Biochemist: The target is the transcription elongation factor GreA from Chloroflexota, possibly just one domain: MSEHTIYLTPDGLKKLEQELEYLRTVRRQEIAQRLRAALEEEGTLENAEYDDAKNEQAFVEGRILTLENMLKNAVIIEESKSSDEVRVGSRVTVVEIGSNAKETYRLVGSAEADPTQGRISNESPLGRALLGHRVGDEVAVEAPAGTLRFRIVAIE

The starting design is a 76-residue minibinder: SKYERVVELLKRISRTAYIMGIFSNEKIRKEFYEAVEAFEKNPDNYKGLKEFIEKYKDKVSPKVKELLEELAEVIR

Here is the predicted structure of the unmutated complex.
């Protein structure tokens, strides 16, 4: 779904992947052992240890699903110096809001524009909207048929 | 529906081409909207759209080319 794209630095991605791996391998197995032990003790589903383990299982499985969805919809952004801005000459990577696809453009003067090679004019609506913005910024670009929104994910 | 999908793609192509400065070329802009008008007058006739796609798919940005190819598949 278009509004579920999340933006992560490489470190943020690593942390989420590590949490997911821990839940999948360590926590899931610990809970399975607790459930087995509770059932073997009396063979009943109505004991406090069984109920506690089932509640914890639901929490862990829910967290796993949340992390899986986040990672599926993640777009990796460079950890940039926040003062770096789009300028004429910049190579800018964006993602349209609602899309996971990255698009890379080189911002150039009008005389050097060549849309077929991804060189967009600094005077085009997209070029004007990108100028002066930083990694992580969202820009809105007005067109006659509606507004397009982009997130800047890299500037080179 | 197929009609709704085509209309959605045409709106997306129009907006993307505009913001990238492709429509500063008046010939491309005029021919695009002529193809759209022909489709609007007769939604069962894709001839104008198909001709536009073939003529311009390699004369636009990579993103607009993707959208034109998607449109071509829908109206195939």
């Amino acid at each position: 779904m278009s509004e579920h794209t999340i933006y992560l630095t490489p470190d943020g991605l690593k942390k989420l992947e590590q949490e997911l791996e821990y839940l999948r391998t360590v926590r899931r197995q610990e809970i399975a052992q607790r459930l087995r032990a509770a059932l073997e003790e009396e063979g009943t589903l109505e004991n406090a240890e069984y109920d506690d383990a089932k509640n914890e299982q639901a929490f862990v499985e829910g967290r796993i699903l949340t992390l899986e969805n986040m990672l599926k919809n993640a777009v990796i952004i460079e950890e940039s110096k926040s003062s770096d801005e789009v300028r004429v000459g910049s190579r800018v990577t964006v993602v349209e809001i609602g899309s996971n696809a990255k698009e890379t453009y080189r911002l150039v003067g009008s005389a050097e524009a060549d849309p077929t090679q991804g060189r967009i004019s600094n005077e085009s609506p997209l070029g004007r909207a990108l100028l002066g913005h930083r990694v992580g910024d969202e820009v809105a670009v007005e067109a006659p048929a509606g507004t397009l929104r982009f997130r800047i994910v890299a500037i080179e | 529906s197929k009609y709704e999908r085509v209309v959605e793609l045409l709106k997306r192509i129009s907006r993307t081409a505009y913001i990238m400065g492709i429509f500063s070329n008046e010939k491309i802009r005029k021919e695009f909207y002529e193809a759209v008008e022909a489709f609007e007058k007769n939604p069962d006739n894709y001839k104008g759209l198909k001709e536009f796609i073939e003529k311009y798919k390699d004369k636009v940005s990579p993103k607009v080319k993707e959208l034109l190819e998607e449109l071509a598949e829908v109206i195939r």

How does it sit?

Structural biologist: All structures and binding outcomes here are computed, not measured. The binder's first helix lays Arg15, Tyr18, Ile19 and Met20 across a largely nonpolar target surface that includes Tyr105, Pro125, Leu126, Val141, Ala143, Leu148 and Phe150. Binder residues Ile22, Ser61 and Pro62 meet the target's Pro115–Thr116 loop, and Lys63 forms a salt bridge with its Glu103. In what follows, residues numbered above 76 are always the target's.

Biochemist: What does Val60Glu do to recognition of the target?

Structural biologist: Predicted recognition suffers. Either side chain in this binder loop only grazes Pro115 and Thr116, so the contacts don't explain the loss. The starting design remains the running best.

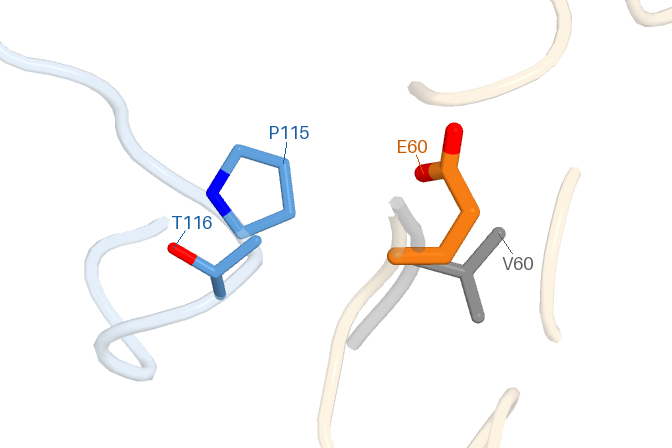
Val60Glu near target Pro115 and Thr116, with the old side chain gray, the new one orange and target residues blue. The close-ups each come from a single predicted structure, whose polar contacts are dashed; the text goes by what most predictions agree on, which may be fewer bonds.

Biochemist: Does Gly21Phe loosen the binder's hold?

Structural biologist: No, the modelled hold is about the same. The loop glycine only brushes Ser124 and Pro125, whereas phenylalanine rests against both, plus Ser121 and Glu123, and Met20 reaches Leu126. Extra contact with this mostly polar patch seems to buy little, and Gly21 stays.

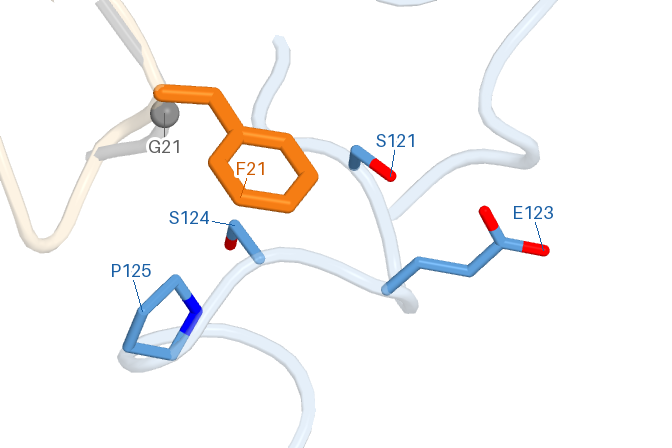
Gly21Phe with target Ser121, Glu123, Ser124 and Pro125.

Biochemist: How would binding shift with Gly21Thr and Pro62His together?

Structural biologist: It would likely weaken sharply, and no reliable docking emerges. Gly21 lies near Ser124 and Pro125, and Pro62, in the fourth helix, touches Thr116. Replacing glycine or proline can disturb backbone shape, but neither edit can be singled out. Both are dropped.

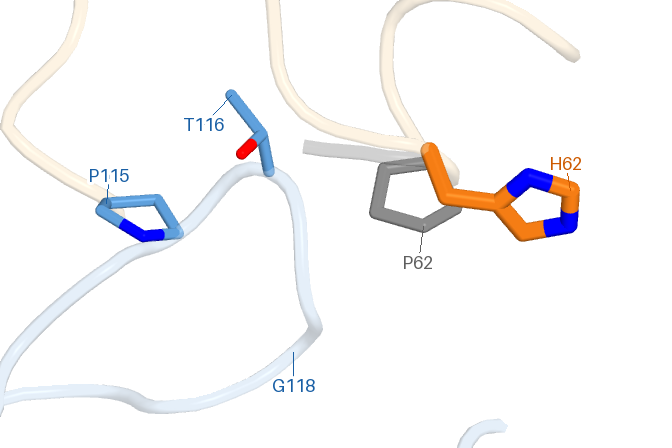
Pro62His with target Pro115, Thr116 and Gly118.

Biochemist: Does Tyr18Glu make the binder stick better?

Structural biologist: No, predicted binding is far worse, with the binder's placement left uncertain. The tyrosine ring covers Pro125, Ala143 and Pro144, a nonpolar surface that probably suits a charged carboxylate poorly. Tyr18 stays.

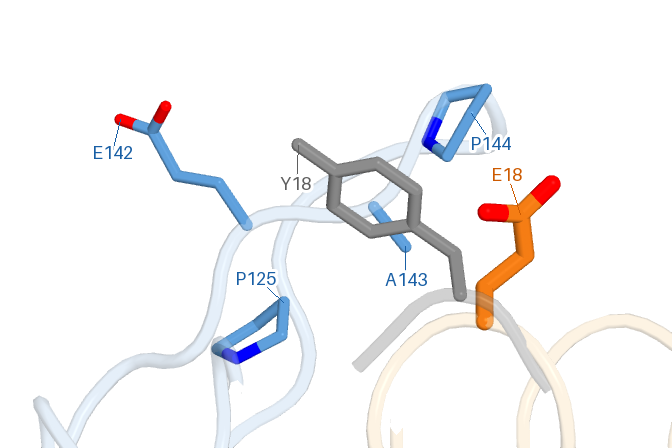
Tyr18Glu with target Pro125, Ala143 and Pro144.

Biochemist: What effect does Ile19Ala have on recognition?

Structural biologist: Predicted recognition improves. Isoleucine touches Pro125, Leu126, Val141, Leu148 and Phe150. Alanine keeps only the Val141 contact and the backbone-to-backbone hydrogen bond with Leu126. My inference is that space is tight, and a smaller side chain lets the helix settle more comfortably. This becomes the running best.

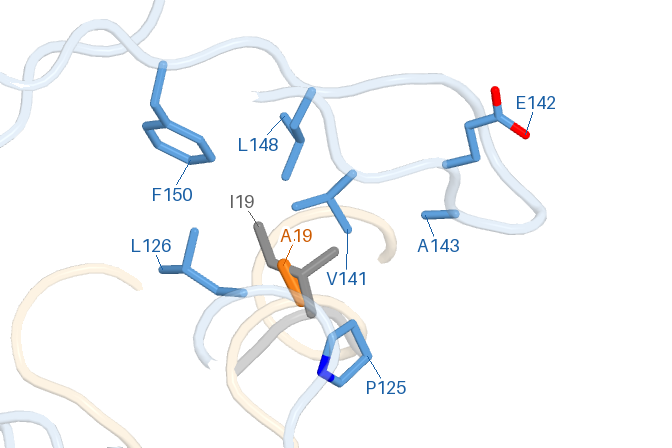
Ile19Ala with target Pro125, Leu126, Val141, Leu148 and Phe150.

Biochemist: Does Ala19Leu reduce the hold?

Structural biologist: Yes, the predicted hold drops steeply, and the binder finds no convincing position. Leucine presumably crowds the spot where alanine meets Val141 and bonds to the Leu126 backbone. Ala19 stays.

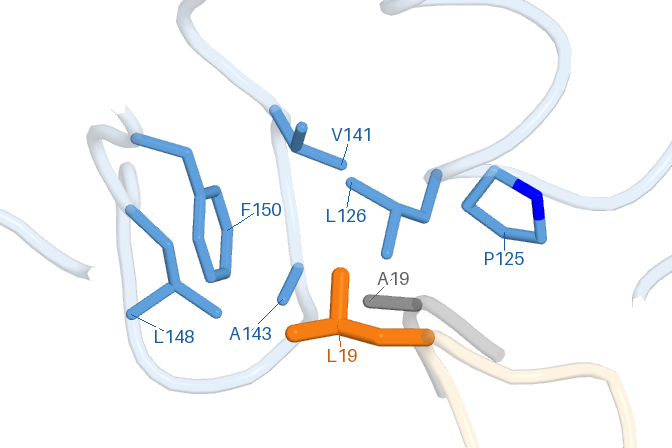
Ala19Leu with target Leu126, Val141 and Leu148.

Biochemist: How would binding respond to Tyr18Asp with Ala19Ile?

Structural biologist: It would probably weaken greatly. Tyrosine in the running best spans Pro125, Val141, Ala143 and Pro144, but aspartate reaches only Pro144. Isoleucine regains its broad nonpolar contacts and keeps the backbone bond. Both edits plausibly cost something, given the earlier results at these positions, and neither is kept.

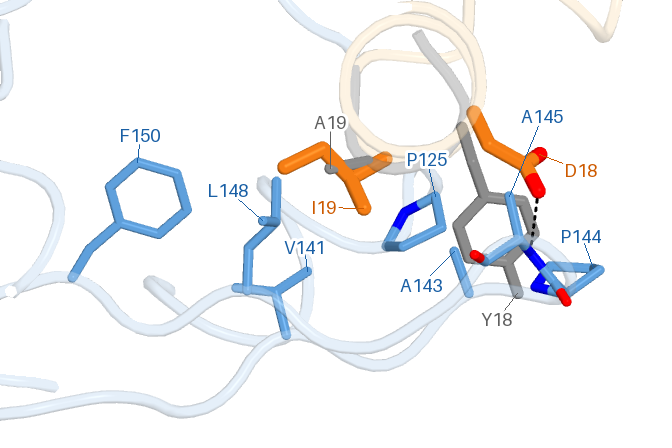
Tyr18Asp and Ala19Ile with target Pro125, Val141, Ala143 and Pro144.

Biochemist: Does the candidate with Ser61Gln stick better?

Structural biologist: No, its computed binding is worse. Glutamine touches Pro115 as serine does, but the binder's Ile22 loses its own contact with that proline. The longer side chain may nudge the neighbouring loops apart, and Ser61 stays.

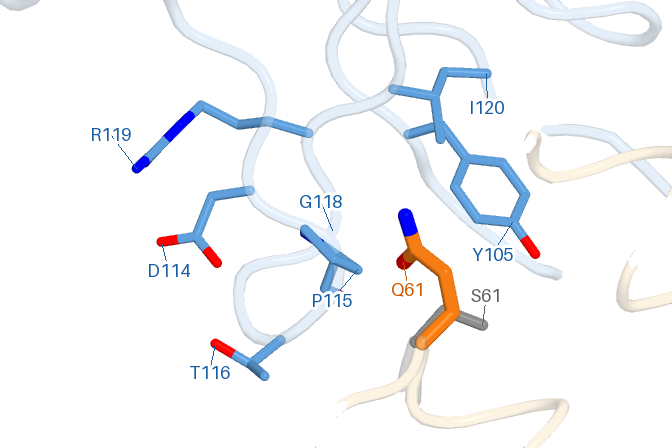
Ser61Gln with target Pro115, Thr116 and Gly118.

Biochemist: How does Thr16Tyr affect recognition?

Structural biologist: Recognition is predicted to improve. Threonine, on the first helix, scarcely reaches Leu148. Tyrosine lies against Leu148 and Phe150, and both touches and hydrogen-bonds to Glu96 and Glu103. Arg12 also gains a salt bridge with Glu96, and Met20 meets Ile120. A ring with a polar tip seems well suited to a nonpolar patch edged with acids. The edit joins Ala19 in the running best.

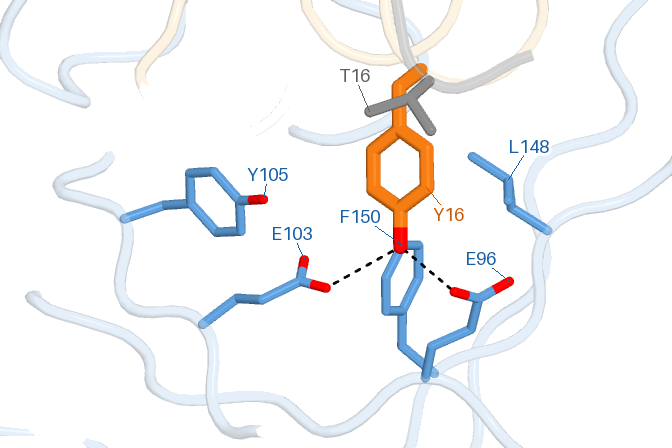
Thr16Tyr with target Glu96, Glu103, Leu148 and Phe150.

Biochemist: Is the hold reduced by Arg15Gln?

Structural biologist: No, the predicted hold is essentially unaffected. Both side chains lie along Ala143, Ala145, Gly146 and Leu148 and hydrogen-bond to the Ala145 backbone. Glutamine adds a bond to the Gly146 backbone, while Met20 loses Ile120. The positive charge appears dispensable, but Arg15 remains.

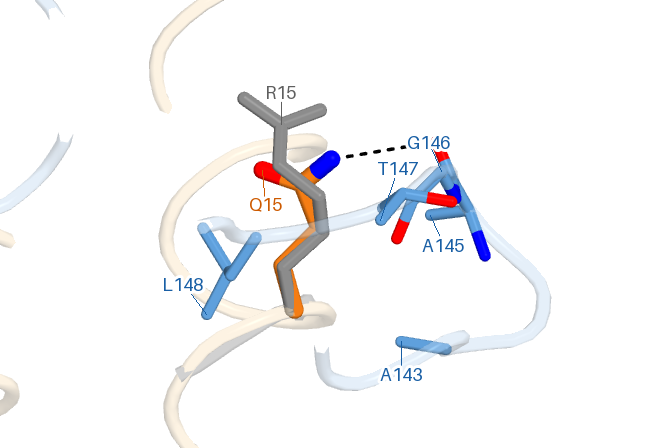
Arg15Gln with target Ala143, Ala145, Gly146 and Leu148.

Biochemist: How would binding shift with Tyr16Phe and Tyr18Phe?

Structural biologist: It would probably not shift. Phe16 gives up the hydrogen bonds and all contact with Glu103, yet still touches Glu96, Leu148 and Phe150. Phe18 keeps the tyrosine's partners. This suggests the rings matter more than their hydroxyls. The running best retains both tyrosines.

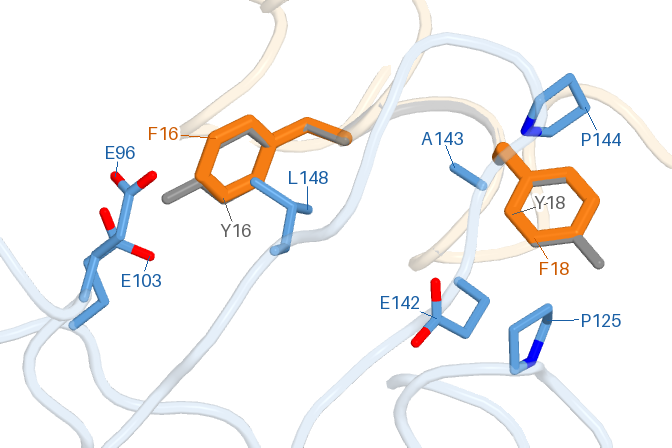
Tyr16Phe and Tyr18Phe with target Glu96, Glu103, Pro125, Pro144 and Leu148.

Biochemist: Does Ala19Phe improve binding?

Structural biologist: No, modelled binding is much worse, and no trustworthy arrangement of the complex appears. As with leucine, the likely trouble is too much bulk beside Val141, where the backbone must approach Leu126. Alanine stays.

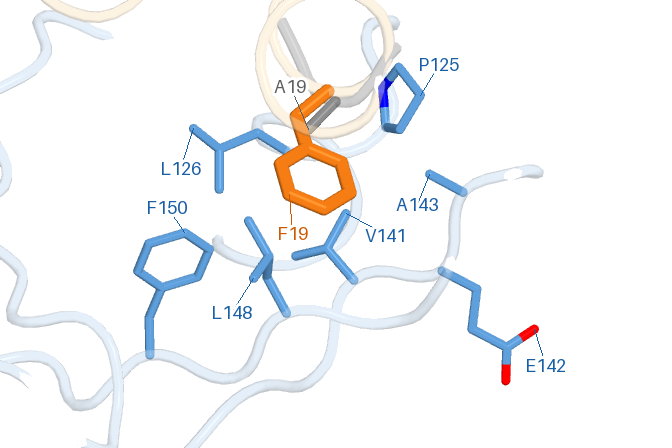
Ala19Phe with target Leu126, Val141 and Phe150.

Biochemist: What do Met20Glu and Val74Ala together do to recognition?

Structural biologist: Predicted recognition improves. Glutamate keeps methionine's contacts with Tyr105 and Ile120 and adds a hydrogen bond to Tyr105. Position 74, in the fourth helix, has no lasting target contact either way. Meanwhile Tyr16 loses Glu103, Ser61 loses Pro115, and the binder's Glu66 comes near the like-charged Glu103. The new bond may help, but credit can't be divided between the edits. Both enter the running best.

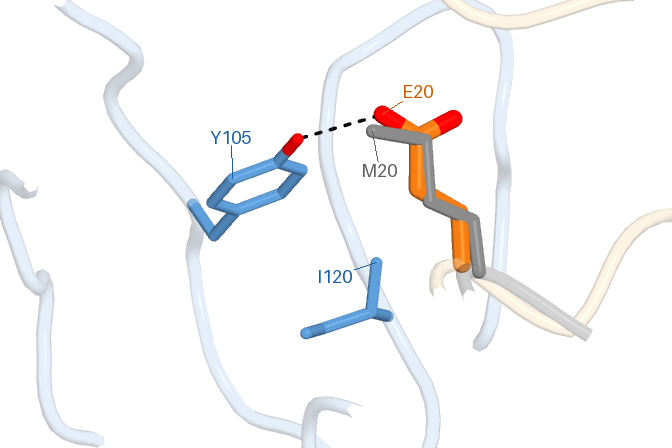
Met20Glu with target Tyr105 and Ile120.

Biochemist: Does Lys63Gln weaken the hold?

Structural biologist: Yes, the computed hold is reduced. Glutamine still touches Glu103 but cannot form lysine's salt bridge. Glu66 is no longer close to Glu103, yet any relief from repulsion apparently fails to compensate. Lys63 stays.

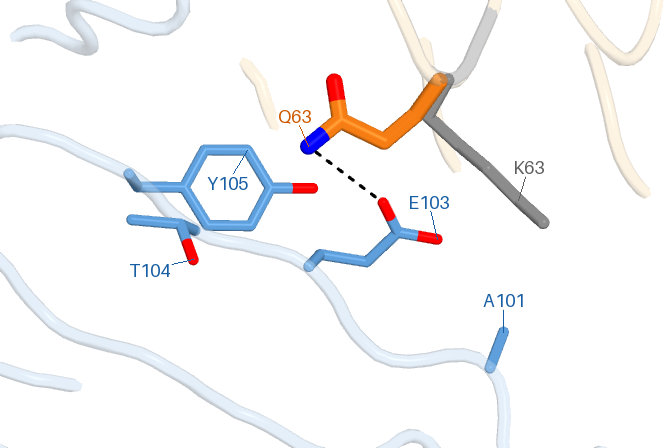
Lys63Gln with target Glu103 and Tyr105.

Biochemist: How would binding change with Tyr18Phe and Glu20Thr?

Structural biologist: It would likely stay about level. Phe18 covers the same surface as tyrosine, and Thr20 touches Tyr105 and Ile120 without the hydrogen bond. Tyr16 regains its bond to Glu103, and Glu66 is no longer near that acid. These changes may offset each other, so the bond to Tyr105 looks replaceable. Neither edit is carried forward.

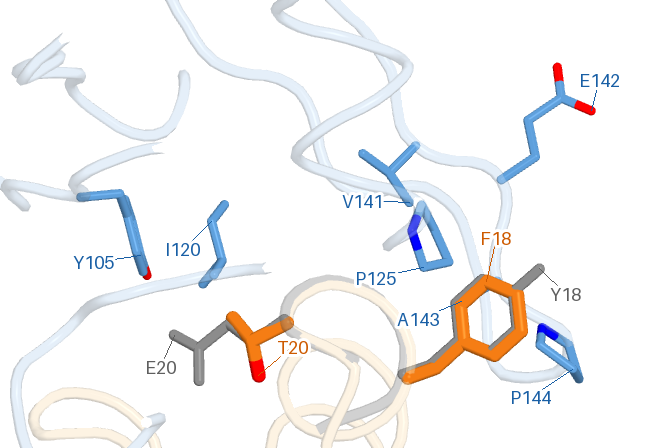
Tyr18Phe and Glu20Thr with target Tyr105, Ile120, Pro125 and Pro144.

Biochemist: Does Arg15Gln make the present running best stick better?

Structural biologist: No, predicted binding stays roughly where it was. Glutamine keeps arginine's neighbours but hydrogen-bonds to the backbone of Gly146 instead of Ala145, and Lys11 now touches Ala145. Either hydrogen-bond donor seems to serve along this loop, and Arg15 is retained.

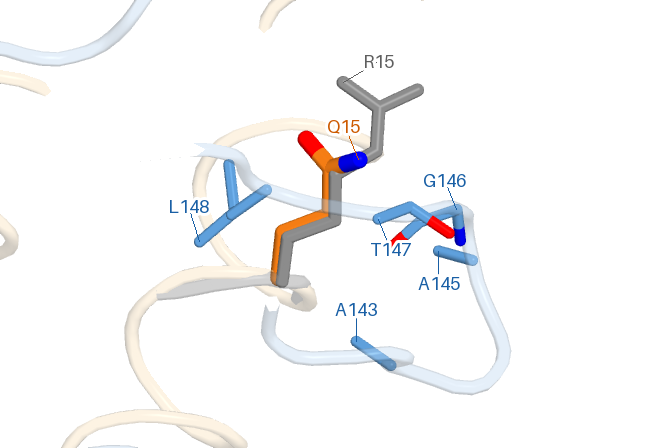
Arg15Gln with target Ala143, Ala145, Gly146 and Leu148.

Biochemist: Which design is best overall?

Structural biologist: The one carrying Thr16Tyr, Ile19Ala, Met20Glu and Val74Ala. It is predicted to bind far better than the start, with a confidently modelled interface.

Its sequence is: SKYERVVELLKRISRYAYAEGIFSNEKIRKEFYEAVEAFEKNPDNYKGLKEFIEKYKDKVSPKVKELLEELAEAIR

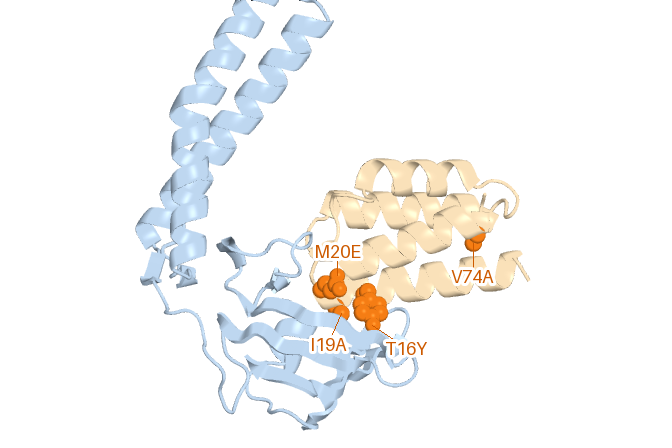
The whole final complex, with the target pale blue, the binder pale orange and side chains that differ from the start as orange spheres.

Biochemist: So what does this target want from a binder?

Structural biologist: The predictions favor a first helix with a small residue between aromatic rings. Position 19 does best as alanine, touching Val141 and bonding through its backbone to Leu126. Position 18 wants tyrosine or phenylalanine over Pro125, Ala143 and Pro144, and position 16 wants a ring against Leu148 and Phe150.

Around that core, position 15 accepts arginine or glutamine, bonding to the target loop's backbone. Glutamate, or threonine in the combination tried, fits position 20 beside Tyr105 and Ile120. Lysine is favored at 63 to pair with Glu103, while Arg12 pairs with Glu96 and Ile22 touches Pro115.

The predictions argue against bulk at 19, acids at 18, glutamate at 60, glutamine at 61 or 63, and Gly21Thr combined with Pro62His. They also caution against chasing contact alone: the ring at 21 adds contact for no clear gain, while trimming position 19 improves modelled binding.